# Designing a minibinder against the host range and adsorption protein

A tyrosine near the end of a helix is the landmark of this site on the target, the host range and adsorption protein. It offers both an aromatic ring and backbone atoms for hydrogen bonding. The site also takes in a short hydrophobic stretch of strand and loops bearing acidic residues.

Target sequence: MDARFFLKEPGEPTEGIDRLMKAHWITNPAFHRYHTYEGWLSTVRELIESNYRAEGFLVGTSGQAFAATIWMPVLDLHYGEVAYPIAHVVDPFWQGNVEVLRSVSKLRRECVYHLGVDRYLDVKHISDREQRQRLRSING

Starting minibinder, 86 residues: GLQEIIEKIKAVIQALADWLKANRAVQAAREELDGVLGDGSSSPEDKAEARFEADQAGRVDRKTRALFFRLLHRLKRLIEKYKAEQ

In silico complex, binder last:
């Protein structure tokens, strides 16, 4: 398991995520309602690559990510400057692994810290029509 | 080329210095706020001013931190590009 971190400018490519995104697509049938896989992946890449952002990855021996946490700074009406998650994904095979989850959480803290904010929005998909956002701090 | 890398290194060093100065200012402002809050003779106006100053120092610290890391990572990519071209 190898951790990789990048701070990227708009237009810079994200690399090594295709296998992880395919696994994410397969396990989340809600995406299929409005997208093909190719269209969805293209949209995911555009969302990531058009923004100034921090990217954290856990990579295997293939060089492909099996976990990704990708964050951008936003100005939120209620909370001010915070980090917003573009993607926060763990391959289903690894979702029960405590060491992987701790490593992803550490990468998230690094992303938020390097973006120059102290707080982030923890976004949970509750149902097909509902997401819950909670403000959290990397300081506690 | 190499001259571009040198100029970027100078910018990164300056951004680091700016961030370290801002970080020291945050620490000083937090100590002042703690002192004002713990002093039984402090007025509400003194407390509000100390809170405002600590908040402003925090904003400067976060802004300079972001700039430093952004420039540092741009420098890293510039160095990688230069190495690939040699």
């Amino acid at each position: 398991m190898d951790a990789r971190f990048f701070l990227k400018e708009p237009g810079e490519p994200t690399e090594g995520i295709d296998r992880l995104m395919k696994a994410h697509w397969i396990t989340n049938p809600a995406f299929h309602r409005y997208h093909t896989y190719e269209g969805w992946l293209s949209t995911v890449r555009e969302l990531i690559e058009s923004n100034y952002r921090a990217e954290g990855f856990l990579v295997g021996t293939s060089g492909q990510a099996f976990a990704a946490t990708i964050w951008m700074p936003v100005l939120d009406l209620h909370y001010g400057e915070v980090a917003y998650p573009i993607a926060h994904v763990v391959d289903p095979f690894w979702q029960g692994n405590v060491e992987v989850l701790r490593s992803v959480s550490k990468l998230r803290r690094e992303c938020v810290y390097h973006l120059g904010v102290d707080r982030y929005l923890d976004v949970k998909h509750i149902s097909d029509r509902e997401q819950r956002q909670r403000l959290r701090s990397i300081n506690g | 080329g190499l001259q571009e890398i040198i100029e970027k290194i100078k910018a990164v060093i300056q951004a680091l210095a700016d961030w370290l100065k801002a970080n020291r200012a945050v620490q000083a402002a937090r100590e002042e706020l703690d002192g004002v809050l713990g002093d039984g003779s402090s007025s509400p106006e003194d407390k509000a001013e100390a809170r405002f100053e600590a908040d402003q120092a925090g904003r400067v610290d976060r802004k300079t931190r972001a700039l430093f890391f952004r420039l540092l990572h741009r420098l890293k990519r510039l160095i990688e590009k230069y190495k690939a071209e040699q």

The binder met the target mainly through its second helix, where every change below was made. All structures and effects come from a structure prediction model, so real binding may differ.

## 1. Arg65His

The first variant put histidine in place of binder Arg65, which had hydrogen-bonded to the backbone of target Tyr113 and Val117, rested against Tyr113 and Gly116, and formed a salt bridge with Asp118. The predicted loss was large, and the starting design remained the running best. The binder could no longer be placed reliably, perhaps because histidine is short and mostly uncharged.

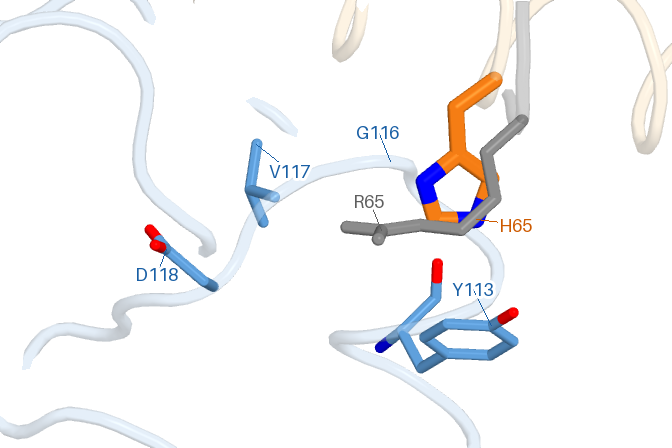
Arg65His, with the old side chain in gray, the new one in orange, and target Tyr113, Gly116, Val117 and Asp118 in blue. Here and below, any dashes link polar atoms that lie close in one sampled model; some don't hold up in repeat predictions, and the text doesn't count them.

## 2. His73Ala

Binder His73, which lay against Phe5 and Leu7 on the target's strand, was trimmed to alanine. The prediction hardly moved, and the change was not kept. Alanine touched only Leu7, suggesting that histidine's contact with Phe5 had been worth little.

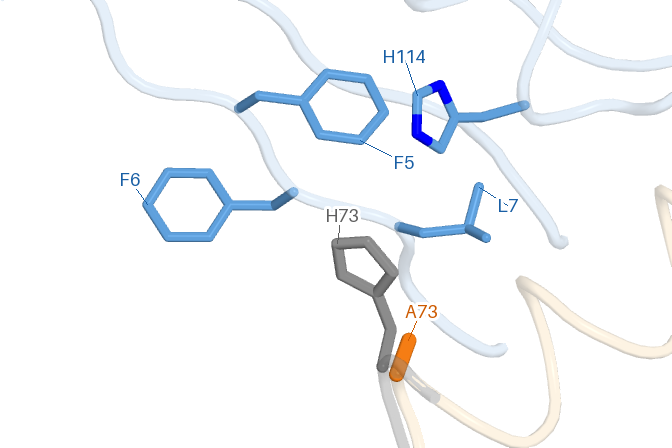
His73Ala beside target Phe5, Phe6, Leu7 and His114.

## 3. Arg65Tyr

Tyrosine replaced binder Arg65, the link to target Asp118 and the nearby backbone. A large predicted loss left the running best as it was. No dependable binding arrangement emerged. Bulk and a hydroxyl group were apparently no substitute for arginine's positively charged guanidinium group.

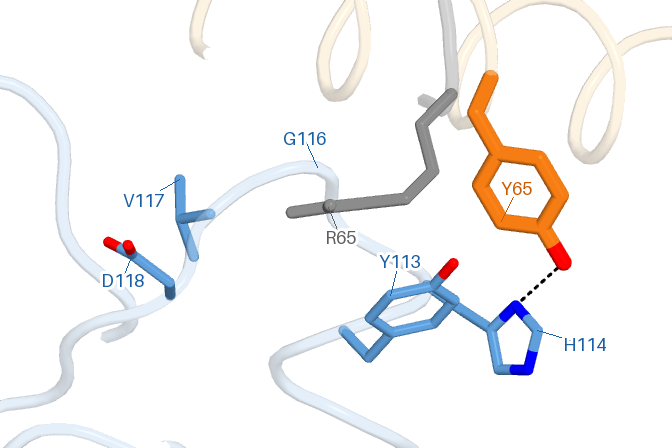
Arg65Tyr with target Tyr113, His114, Gly116, Val117 and Asp118.

## 4. His73Trp

The binder's His73, next to target Phe5 and Leu7, was enlarged to tryptophan. This gave a predicted gain and became the running best. Trp73 kept those neighbours and also reached Phe6, while binder Arg62 gained a salt bridge with target Asp118. The broader ring probably covered the hydrophobic strand more fully.

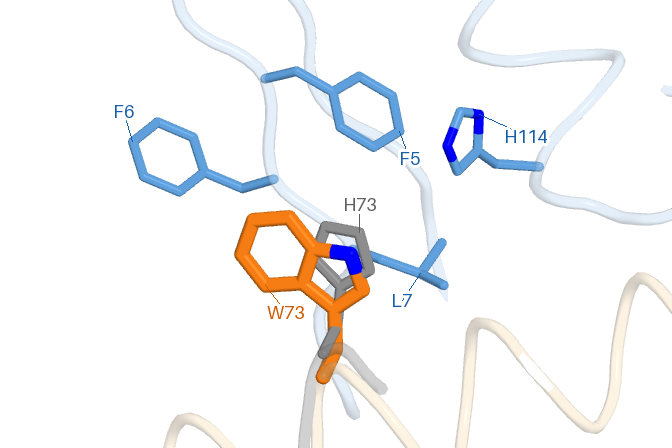
His73Trp beside target Phe5, Phe6, Leu7 and His114.

## 5. Arg77Asn

Asparagine took the place of binder Arg77, which had hydrogen-bonded to the backbone of target Leu7 and formed a salt bridge with Glu12. The predicted result was about level, so Arg77 stayed. Asn77 made a hydrogen bond to Glu12 instead. Elsewhere, binder Lys63 paired with target Glu81, and binder Arg62 lost its salt bridge to Asp118. These exchanges may have roughly cancelled.

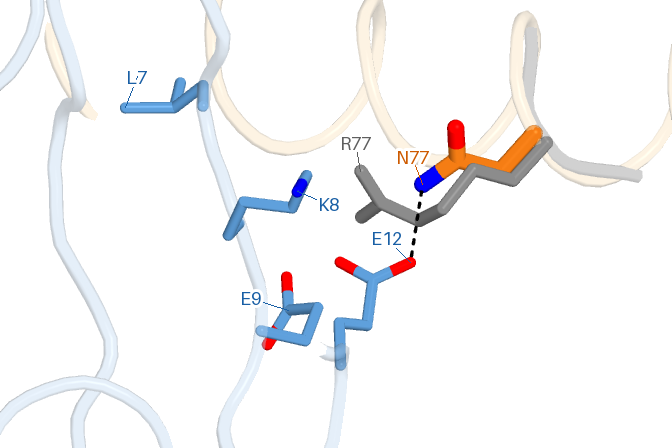
Arg77Asn with target Leu7, Lys8, Glu9 and Glu12.

## 6. Phe69Lys

Binder Phe69, whose ring sat against target Tyr113 and His114, became lysine. The variant was set aside after a large predicted loss. Lysine touched His114 but not Tyr113, and binder Arg65 lost its hydrogen bond to the backbone of target Val117. A flexible, charged chain probably fitted this aromatic patch poorly and unsettled its neighbour one helical turn away.

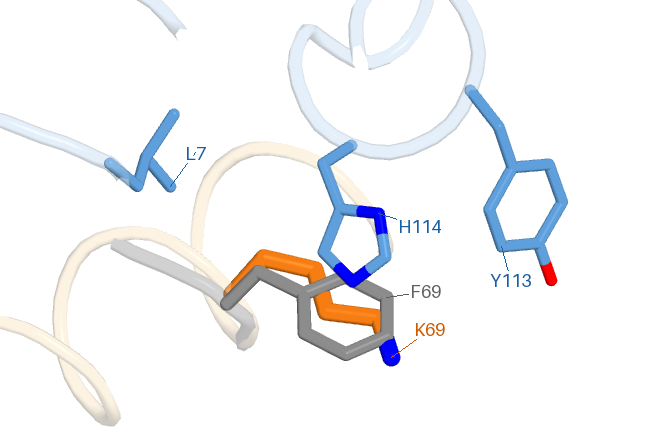
Phe69Lys near target Leu7, Tyr113 and His114.

## 7. Phe69Gln

The same binder ring, facing target Tyr113 and His114, was exchanged for glutamine. Here too the predicted loss was large, and Phe69 was retained. The model found no convincing placement for the binder. Since glutamine is neutral, the missing hydrophobic ring seemed a better explanation for both Phe69 variants than charge alone.

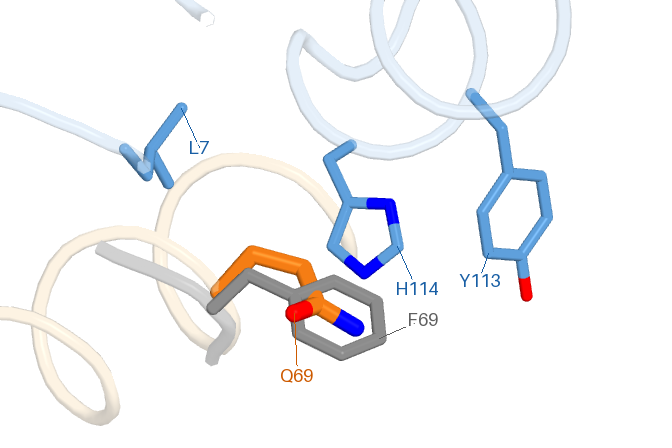
Phe69Gln near target Leu7, Tyr113 and His114.

## 8. Arg65Lys

Lysine was substituted for binder Arg65, which still joined target Asp118 and the backbone of Tyr113 and Val117. Although the charge was conserved, a large predicted loss ruled the change out. The modelled complex was too uncertain to read. Lysine's compact amino group probably could not serve the acid and the backbone together as a flat, branched guanidinium can.

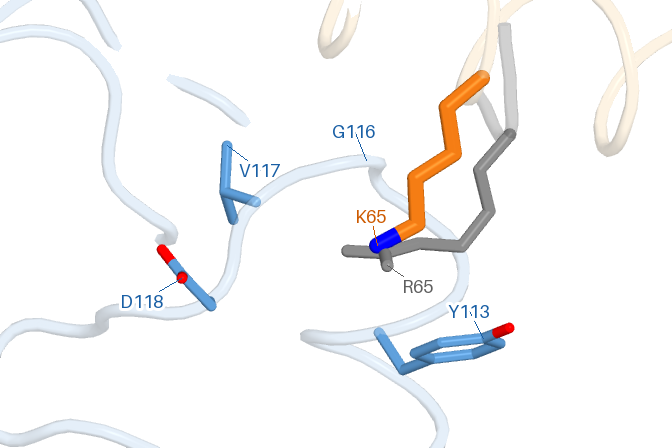
Arg65Lys with target Tyr113, Gly116, Val117 and Asp118.

## 9. Trp73Gln

Binder Trp73, spanning target Phe5, Phe6 and Leu7, was changed to glutamine. The outcome was a predicted loss, so tryptophan remained. Gln73 reached only Leu7. Elsewhere on the binder, Arg62 lost its salt bridge to target Asp118 and Arg74 its packing against Glu9, while Arg65 came to touch Gly116. Reduced coverage of the strand was a likely cause.

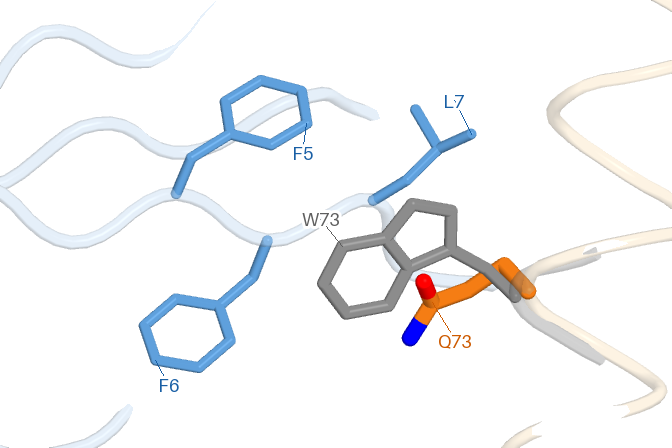
Trp73Gln beside target Phe5, Phe6 and Leu7.

## 10. Ala66Gly

Glycine replaced binder Ala66, which had only grazed target Tyr52, His114, Leu115 and Gly116. A predicted gain made this the running best, now carrying both Trp73 and Gly66. Glycine brushed the same residues, and binder Arg62 lost its salt bridge with target Asp118, so the contacts did not explain the gain. Glycine usually destabilizes a helix, but removing the methyl group may have eased the fit.

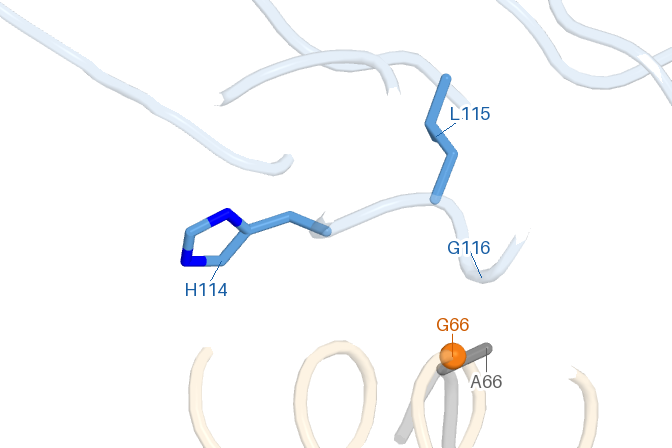
Ala66Gly opposite target His114, Leu115 and Gly116.

## 11. Arg70Gln

Binder Arg70 lay along target Tyr52 and Glu9, forming a salt bridge with the latter, and this variant made it glutamine. The change brought a large predicted loss and was dropped. With no trustworthy complex to inspect, the missing positive charge opposite Glu9 was a plausible but unconfirmed reason.

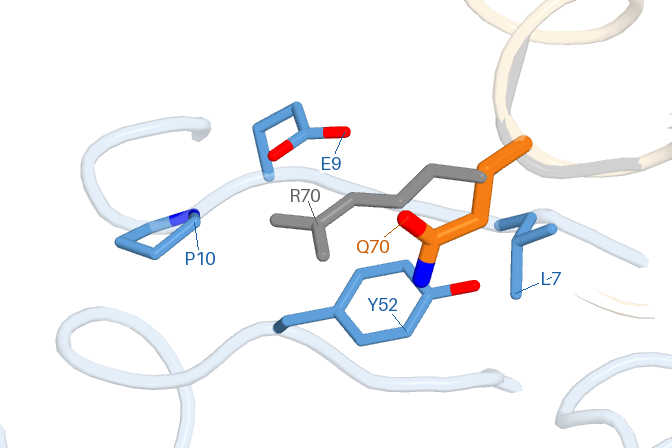
Arg70Gln, laid onto the earlier design's pose, with target Leu7, Glu9, Pro10 and Tyr52.

## 12. Arg65Lys

Lysine was tried again at binder position 65, now beside Gly66, where arginine had kept its bonds to target Tyr113, Val117 and Asp118. Once more the predicted loss was large, and arginine stayed. The binder's placement was again uncertain, suggesting that the neighbouring glycine had not relaxed the need for arginine's geometry.

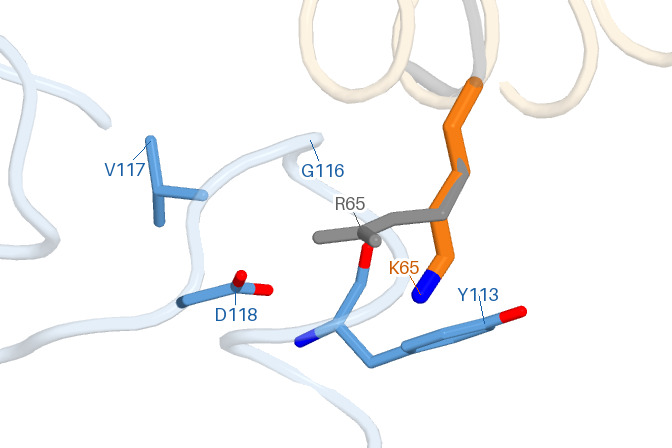
Arg65Lys, superimposed on the earlier design's pose, with target Tyr113, Gly116, Val117 and Asp118.

## 13. Arg77Lys

Binder Arg77, partner of target Glu12 and the Leu7 backbone, became lysine. Neither a clear gain nor a clear loss was predicted, and the running best stood. Lysine reproduced the hydrogen bond, the packing and the salt bridge. Together with the asparagine variant, this implied a tolerant position, in contrast to position 65.

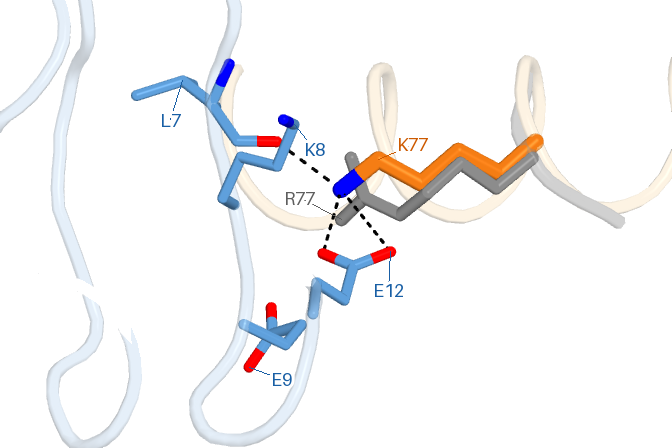
Arg77Lys with target Leu7, Lys8, Glu9 and Glu12.

## 14. Trp73Ile

Isoleucine was placed at binder position 73, where tryptophan had covered target Phe5, Phe6 and Leu7. A predicted loss followed, and Trp73 was kept. Like alanine and glutamine, isoleucine touched only Leu7. Hydrophobic character alone seemed insufficient without the reach of tryptophan's ring.

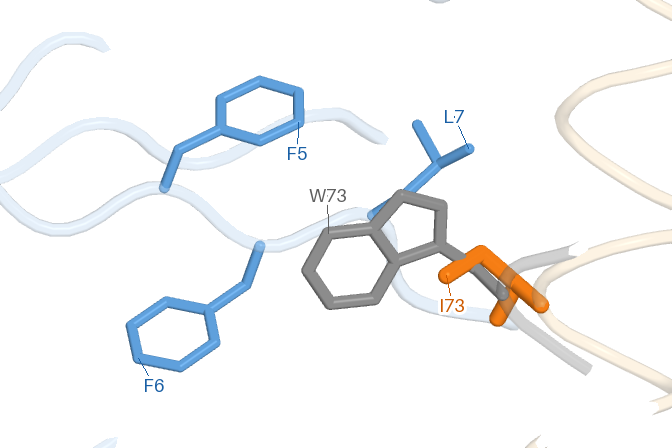
Trp73Ile beside target Phe5, Phe6 and Leu7.

## 15. Arg65Asp

Aspartate reversed the charge of binder Arg65, which had engaged target Asp118 and the backbone of Tyr113 and Val117. The variant showed a large predicted loss and went no further. No reliable arrangement was found. A short acid cannot donate arginine's hydrogen bonds, and it may also have been repelled by Asp118.

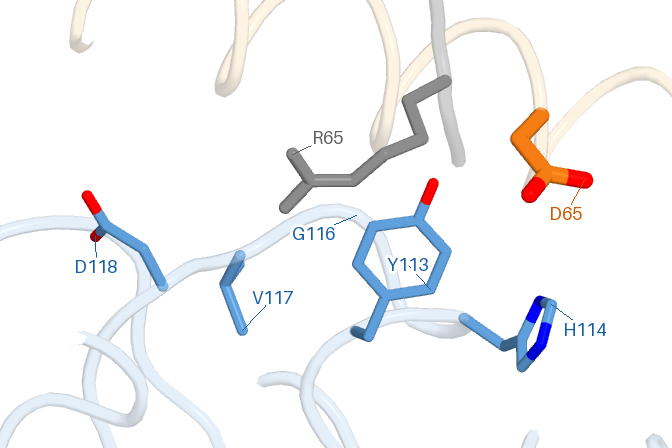
Arg65Asp with target Tyr113, His114, Gly116, Val117 and Asp118.

## 16. Arg70Asp

Binder Arg70, in contact with target Glu9 and Tyr52, was changed to aspartate. The running best held, as the predicted loss was large. Asp70 still touched Tyr52 but lost Glu9, which picked up a salt bridge with binder Arg77. That did not compensate, and both Arg70 variants pointed to a need for a long, positive side chain here.

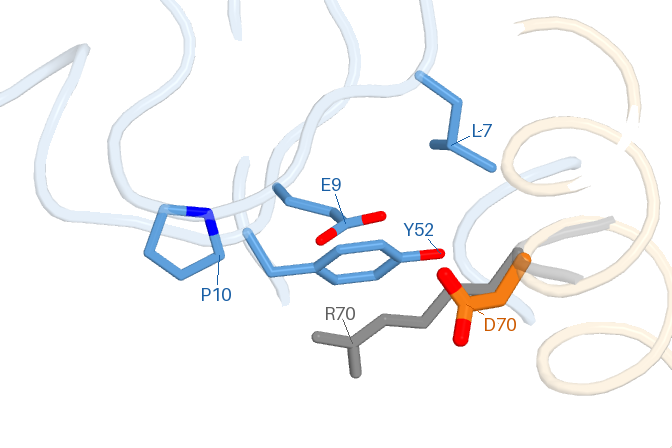
Arg70Asp with target Leu7, Glu9, Pro10 and Tyr52.

## What the target wants from a binder

The best design overall was variant 10, combining His73Trp and Ala66Gly. It showed a large predicted gain over the start, and its interface was modelled with confidence.

Final sequence: GLQEIIEKIKAVIQALADWLKANRAVQAAREELDGVLGDGSSSPEDKAEARFEADQAGRVDRKTRGLFFRLLWRLKRLIEKYKAEQ

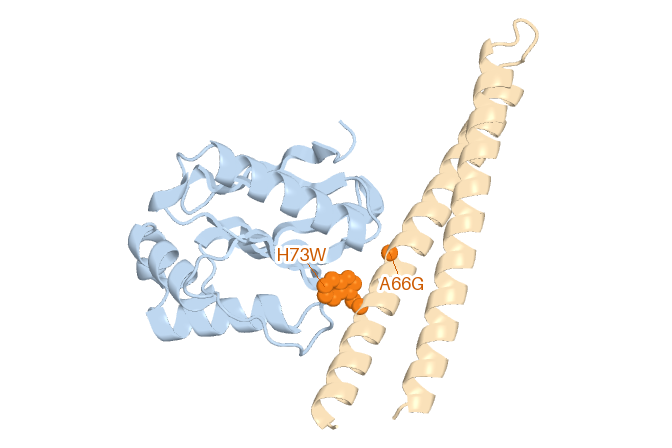
The final complex, with the target in pale blue, the binder in pale orange, and the changes Ala66Gly and His73Trp as orange spheres.

The predictions favored a helix anchored by Arg65, Phe69 and Arg70. Binder Arg65 tied target Asp118 to the backbone of Tyr113 and Val117, Phe69 set an aromatic ring against Tyr113 and His114, and Arg70 paired with Glu9 beside Tyr52. Tryptophan did best at binder position 73, over the target's hydrophobic strand, and glycine was preferred to alanine at 66 for unclear reasons.

Binder position 77 accepted arginine, lysine or asparagine. Binder Arg62 touched target Val117 and Asp118, and Arg74 paired with Glu9, but neither was varied, so their importance remained untested. For predicted binding, the changes to avoid were replacing Arg65, even with lysine, putting a polar chain at 69, removing or reversing the charge at 70, and shrinking Trp73.